A minibinder for a DUF1249 domain protein

The target is a DUF1249 domain-containing protein from Gammaproteobacteria, and the binder is a three-helix design of 63 residues.

Target sequence: MIADGSIALPRPTQPGSFTALMHLYESNYLRLHWLFDDVMALRDHQCSRVAGDLPLHLEVIERRPYTTTLRMTYYFRDGQAPVADPDLAIRVYHDAGLAEAMECRSRHLHHALQRFHAPPASELGRRWARNGMLNKWLEYCYDHGHRFPAHPGRAAAAR

Starting design: MKEKTIKFLKAKVEDGELDFKELEEIGEKLLKEAKEDDDDIDFLEKVKDRLDDLIDKLKKKKK

The two are predicted to dock like this:
């Protein structure tokens, strides 16, 4: 029962349980694989260009036996130099089927990400907010048709 | 999910992302926060036990 306005209700940015965080990491892994087929087969740098959204840049910055670290970003024009926002490092745990957003720098310039502006104080809360942003961003990218195919479109060539 | 979490922590140890002491501190901090919001304490304790066993195995290999 809500007694008055002094009791805080759950907010979208408040942490869930540790188990809920692991499910979020699983969701991020699955959603990454909406955009590409196999993290182990990614090229070092790819860019996805679609109508109605900014070009999406994907880089592989580290390859290790159990993990691959990706960088995913949009670039905005801000004066003479492009601004990367978000500039997000994503660690993919191949054997576990989980992916987590590591520390990110975001000015929240993209309208779909603006609600993720304030980090919580707790460790679970910080991880939750960061990975919730990634989760929503992957959904947005997929809905706009972003893809990183292993082989560039060959359908026309096969004719 | 228990098995995926164990593999996740094993990958952090095997790929050298954190030292063993730092990983234990992170695990205990996350367990403390989960106790406040979650009934899954038994699961997290089992994950910590397996992580401790893995750490012991790695220290044994260094000798």

All structures and binding effects here are computed estimates that await experimental confirmation.

The starting design lays its first helix across the target. Binder F8 sits among target M22, Y25, Y93, L98 and E100, flanked by salt bridges from binder K4 to target E26 and from binder K12 to target E100. At the helix end, binder D15 hydrogen-bonds to target Y66 and T67, and binder E17 in the following loop pairs with target R91. From the other helices, binder L30 and L44 rest against target F18. Each trial alters the parent sequence, meaning the best design so far.

Trial 1. The takeaway for K4F+E17D+I26M+E33R is that predicted binding deteriorates. In the parent sequence, binder K4 and E17 form salt bridges and E33 hydrogen-bonds to the backbone of target E123 and L124. The variant cannot be placed reliably on the target, so the cause remains open.

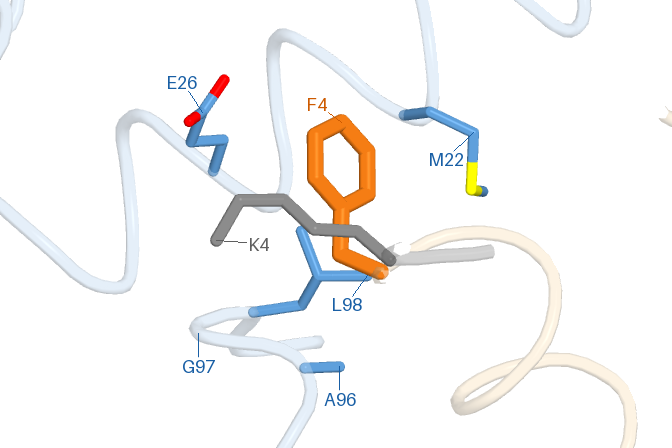
K4F beside target M22, E26, A96 and L98, with the old side chain gray, the new one orange and target residues blue. In every panel, a dashed line is a polar contact in that particular model; the text goes by what most predictions agree on, which may be fewer bonds.

Trial 2. With E17P, predicted binding goes up. The binder loop gives up its salt bridge with target R91, which proline only grazes. The binder shifts, bringing its K10 against target Y66 and its D15 against target T67. Proline may stiffen the loop in a shape worth more than the ion pair. E17P is carried forward.

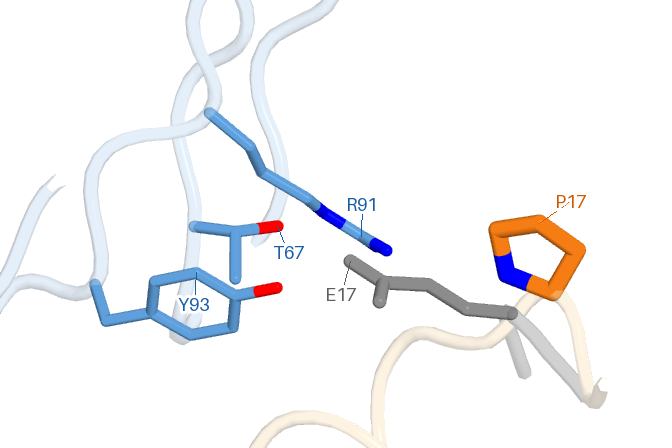
E17P beside target T67, R91 and Y93.

Trial 3. The computed binding call for T5S+F8Y+K12R+L30M is a gain. Binder Y8 keeps the ring's packing, reaches target F18 and hydrogen-bonds to target E100. Binder R12 still rests on target Y93 but loses lysine's hydrogen bond there and its salt bridge to E100, while binder S5 and M30 behave like their predecessors. The tyrosine hydroxyl plausibly takes over as the acid's partner, although its effect is not isolated. All four changes are kept.

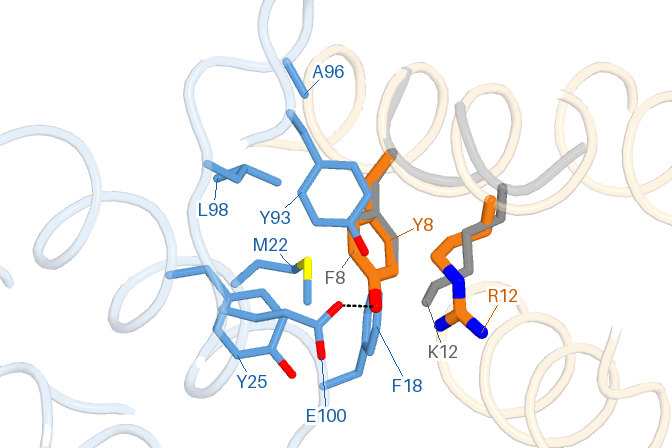
F8Y and K12R among target F18, M22, Y25, Y93, L98 and E100.

Trial 4. In terms of predicted binding, P17Y makes the binder inferior to the parent sequence. Tyrosine hydrogen-bonds to target E62 and R64 and lies against R64, T67 and R91. However, binder G16 loses its backbone hydrogen bond to target R91, and packing lapses between binder Y8 and target F18 and between binder D15 and target T67. These losses may outweigh the additions.

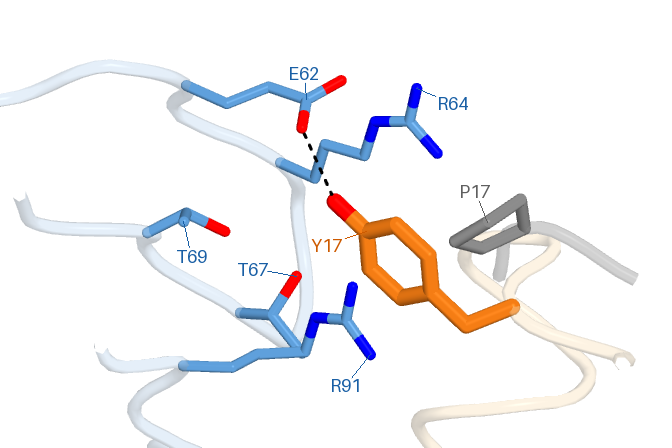
P17Y beside target E62, R64, T67 and R91, with the old binder laid onto the new pose.

Trial 5. Applied to this binder, Y8F+P17E+K29F+D40S is predicted to be strongly detrimental. Binder F8 retains its packing but cannot hydrogen-bond to target E100. Position 29 lets go of target L124, and binder E17 and S40 find no lasting partner. The missing hydroxyl is one of several possible causes.

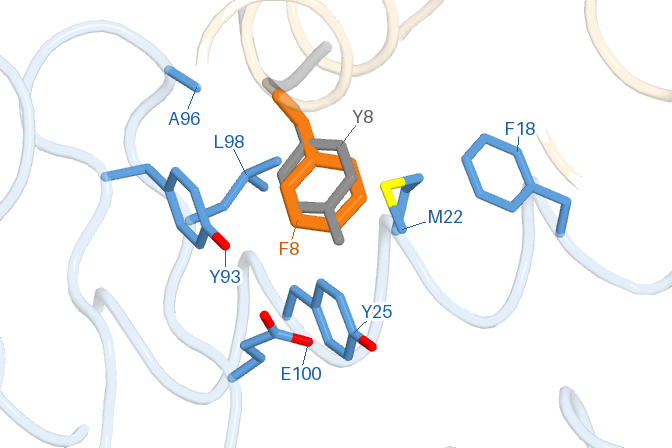
Y8F among target F18, M22, Y25, Y93, L98 and E100.

Trial 6. The takeaway for E24K+E28K+D38G is that predicted binding improves. These positions, in the binder's second helix and the loop after it, make no persistent target contact before or after, so contacts do not explain the gain. A more positive net charge or an effect on the fold could contribute. All three changes enter the parent sequence.

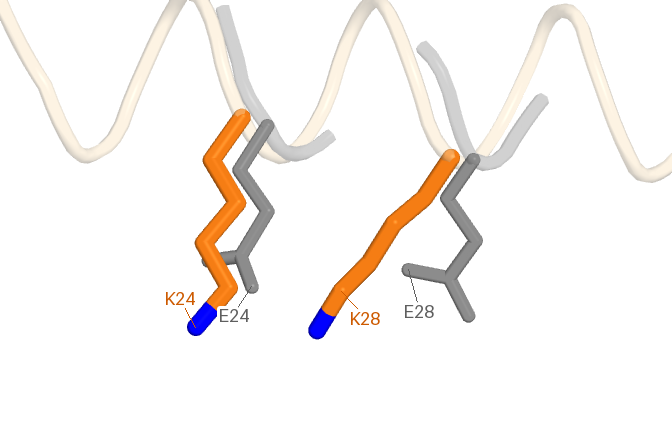
E24K and E28K, with no target residue close enough to draw.

Trial 7. With P17Y on this new parent sequence, predicted binding goes down sharply. Where proline only skims target R91, tyrosine presses against R91 and T67 and hydrogen-bonds to target E62. Binder D15 again loses its packing against T67, and binder K10 trades packing for a hydrogen bond at target Y66. The larger ring may unsettle the neighboring helix end.

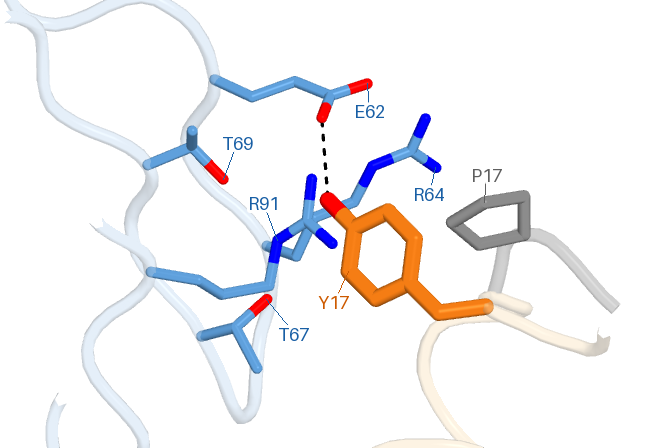
P17Y beside target E62, R64, T67, T69 and R91.

Trial 8. The computed binding call for K10R+P17Y is a loss. Binder R10 keeps lysine's packing against target Y66 and adds a hydrogen bond, while binder Y17 again reaches target E62. Binder Y8, D15 and G16 lose the same contacts as in trial 4. The setback is smaller than with P17Y alone in trial 7, suggesting that arginine partly compensates.

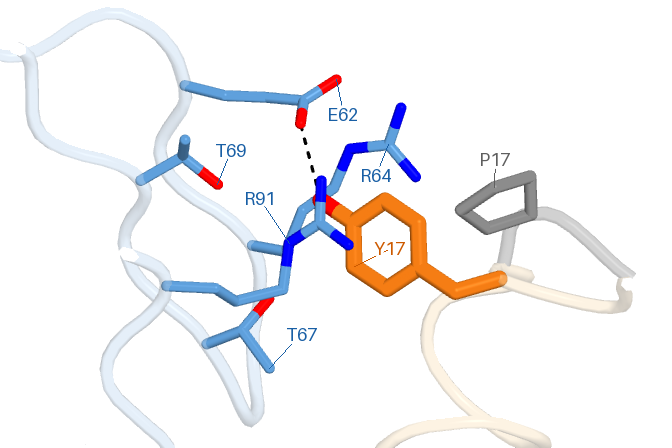
P17Y near target E62, R64, T67 and R91.

Trial 9. In modelled binding, G16A+E25K leaves the binder far inferior to the parent sequence. Alanine loses the backbone hydrogen bond that binder G16 makes to target R91, while position 25 stays out of steady contact. Glycine permits backbone angles that other residues resist, and this turn may need them, though the changes are not separated here.

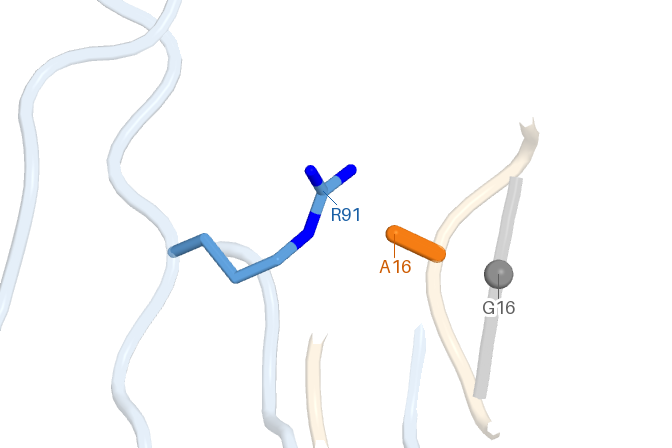
G16A beside target R91.

Trial 10. K7I+K10E+R12I is predicted to be strongly detrimental to binding. In the first helix, binder I7 still lies against target D95 and A96, and binder I12 against target Y93, but position 10 releases target Y66. The binder shifts, and its A11, Y8 and G16 lose contacts with target Y66, F18 and R91, respectively. Stripping positive charge from a helix near target D95 and E100 may contribute.

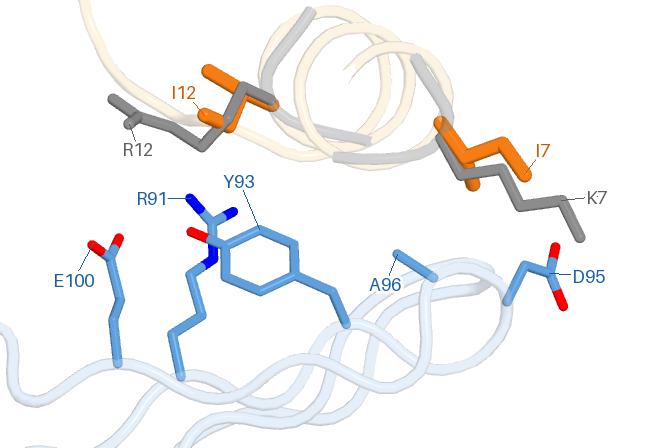
R12I and K7I beside target R91, Y93, D95, A96 and E100.

Trial 11. The takeaway for K2I is that predicted binding deteriorates. Neither residue engages the target steadily, although binder Y8 slips away from target F18. There is no direct contact explanation, but lysine may suit the start of the helix better than a branched hydrophobic residue.

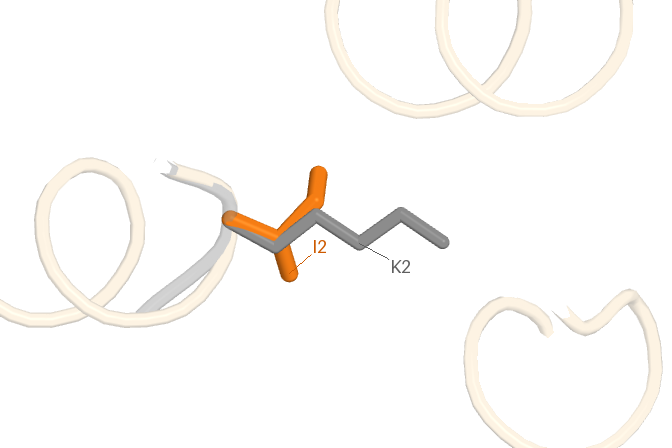
K2I, with no target residue close enough to draw.

Trial 12. With S5A+D15E, predicted binding goes down steeply. In the parent sequence, binder S5 only brushes target F18 and M22, whereas D15 fits against target R64, Y66 and T67 through a network of hydrogen bonds. Glutamate may be too long for that network, but the variant has no dependable bound structure and S5A may share the blame.

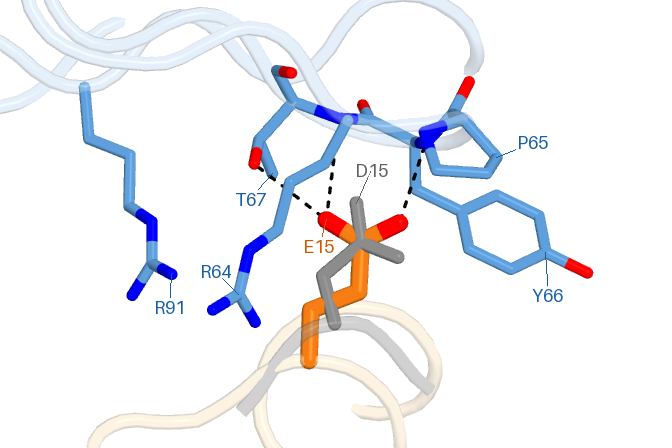
D15E beside target R64, P65, Y66, T67 and R91.

Trial 13. The computed binding call for G16S is a large loss. Like alanine, serine forfeits the backbone hydrogen bond to target R91, and binder Y8 also loses touch with target F18. This isolated change supports the inference that the binder's turn tolerates even a small side chain poorly.

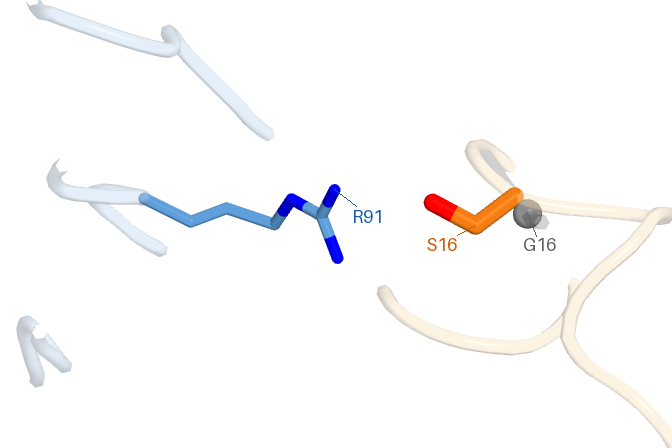
G16S beside target R91.

Trial 14. In terms of expected binding, S5G+Y8E+P17A+E25L makes the binder far inferior to the parent sequence. Its placement on the target becomes uncertain. Replacing binder Y8 with glutamate would put a charge in a largely hydrophobic pocket beside target E100, a likely penalty. Glycine in the helix and the loss of the loop proline could also loosen the binder.

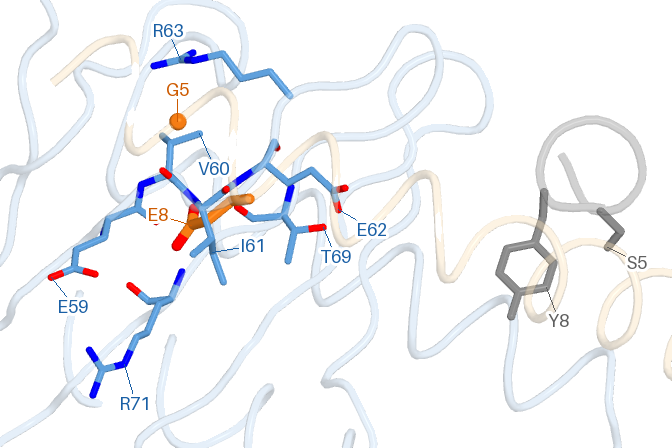
Y8E and S5G with target E59, V60, I61, E62 and R63, the variant laid onto the earlier design's pose.

Trial 15. Applied to this binder, E14R+E22D+E33D is predicted to be detrimental. Binder R14 keeps the contact with target Y66. Binder D22 retains the salt bridge to target R127 but loses packing there and sits near the like-charged target E123. Binder D33 still bonds to the backbone of target F18 and T19 but misses the T19 side chain. The longer glutamates seem to fit better, though neither is tested alone.

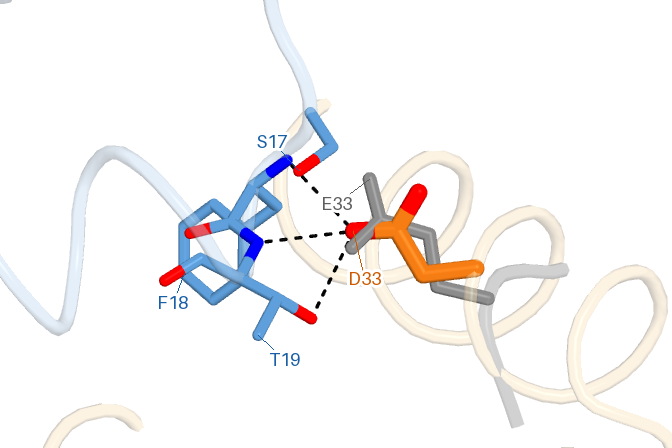
E33D beside target S17, F18 and T19.

Trial 16. The takeaway for P17Y+F43Q is that predicted binding improves. Binder Y17 replaces proline's glancing contact with packing against target R91 and a hydrogen bond to target E62, and binder Y8 gains a hydrogen bond to target R127. P17Y alone fares badly on the same parent sequence in trial 7, so F43Q makes the difference. Neither residue at position 43, in the third helix, holds a target contact, which suggests an indirect effect through the fold. Both changes are kept.

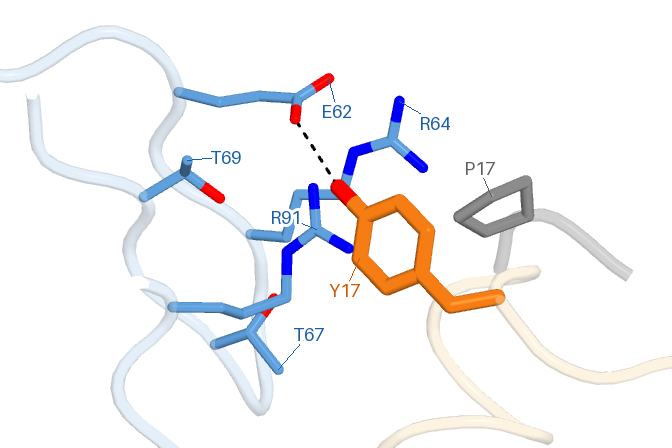
P17Y with target E62, R64, T67, T69 and R91.

Trial 17. With Y8H+E14D+Y17R, predicted binding goes down sharply, and no trustworthy bound arrangement emerges. In the parent sequence, binder Y8 fills the hydrophobic pocket, E14 rests on target Y66 and Y17 lies against target R91. Histidine may fill the pocket poorly and arginine may repel R91, but neither idea is tested separately.

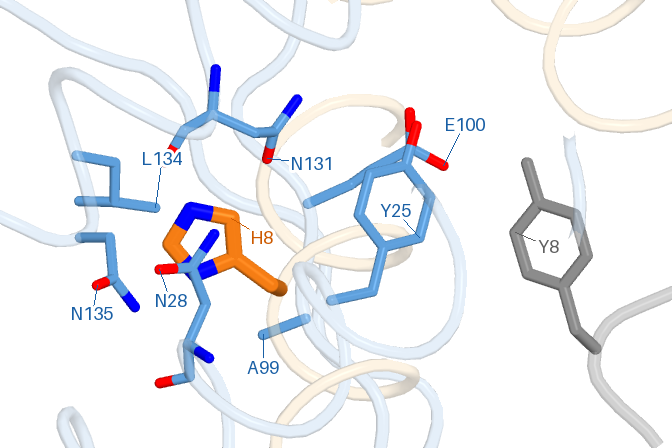
Y8H with target Y25, N28, A99 and E100, the variant laid onto the earlier design's pose.

Trial 18. The computed binding call for K10R+K57R+K60E is a gain. Binder R10 only grazes target Y66, where lysine forms a hydrogen bond, and binder Y8 loses its bond to target R127. Positions 57 and 60 in the third helix remain outside the interface. The contacts do not account for the improvement. All three changes are carried forward.

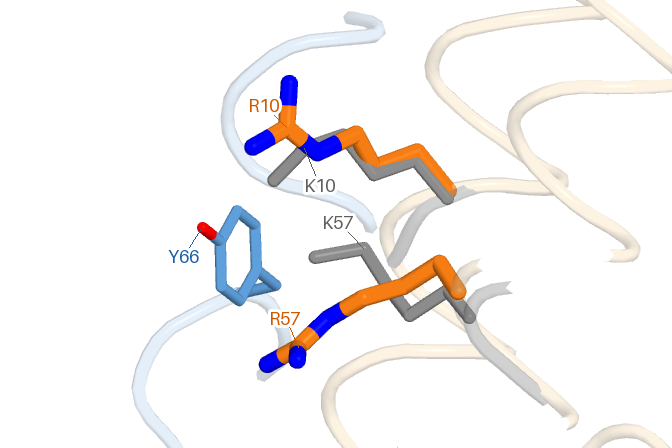
K10R and K57R, with target Y66.

Trial 19. In modelled binding, K7I+Y8F+E22L leaves the binder far inferior to the parent sequence. Binder I7 preserves the contacts with target D95 and A96. Binder F8 loses both the hydrogen bond to target E100 and the packing against target F18, and binder L22 touches target R127 without the former salt bridge. Depriving these charged target residues of their polar partners is a plausible cause.

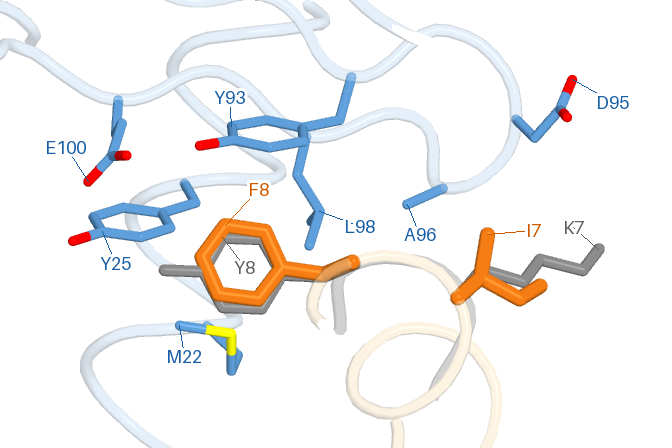
Y8F and K7I among target M22, Y25, Y93, D95, A96, L98 and E100.

The best design is that of trial 18, which is predicted to bind far better than the start and has a confidently modelled interface. It carries T5S+F8Y+K10R+K12R+E17Y+E24K+E28K+L30M+D38G+F43Q+K57R+K60E.

Final design: MKEKSIKYLRARVEDGYLDFKELKEIGKKMLKEAKEDGDDIDQLEKVKDRLDDLIDRLKEKKK

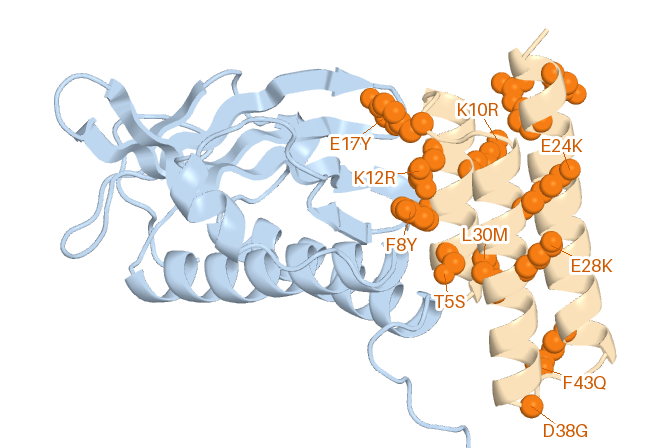
The whole final complex, with the target pale blue, the binder pale orange and side chains that differ from the start as orange spheres.

The predictions favor a binder whose first helix centers on tyrosine at position 8, with its ring among target F18, M22, Y25, Y93 and L98 and its hydroxyl on target E100. Polar anchors hold the ends of that helix: binder K4 at target E26, and the short acid D15 at target R64, Y66 and T67, followed by glycine at position 16. In the second helix, binder I26, K29 and M30 offer nonpolar surface to target F18, while glutamates at 22 and 33 reach target R127 and T19. Position 17 suits proline, or tyrosine when F43Q accompanies it.

The predictions disfavor a side chain at position 16, isoleucine at 2 and P17Y on its own. Variants that replace Y8, lengthen D15, shorten the two glutamates or remove several positive charges from the first helix also fare poorly, although that evidence comes from combined changes. A new contact is best judged by what it displaces elsewhere along the interface.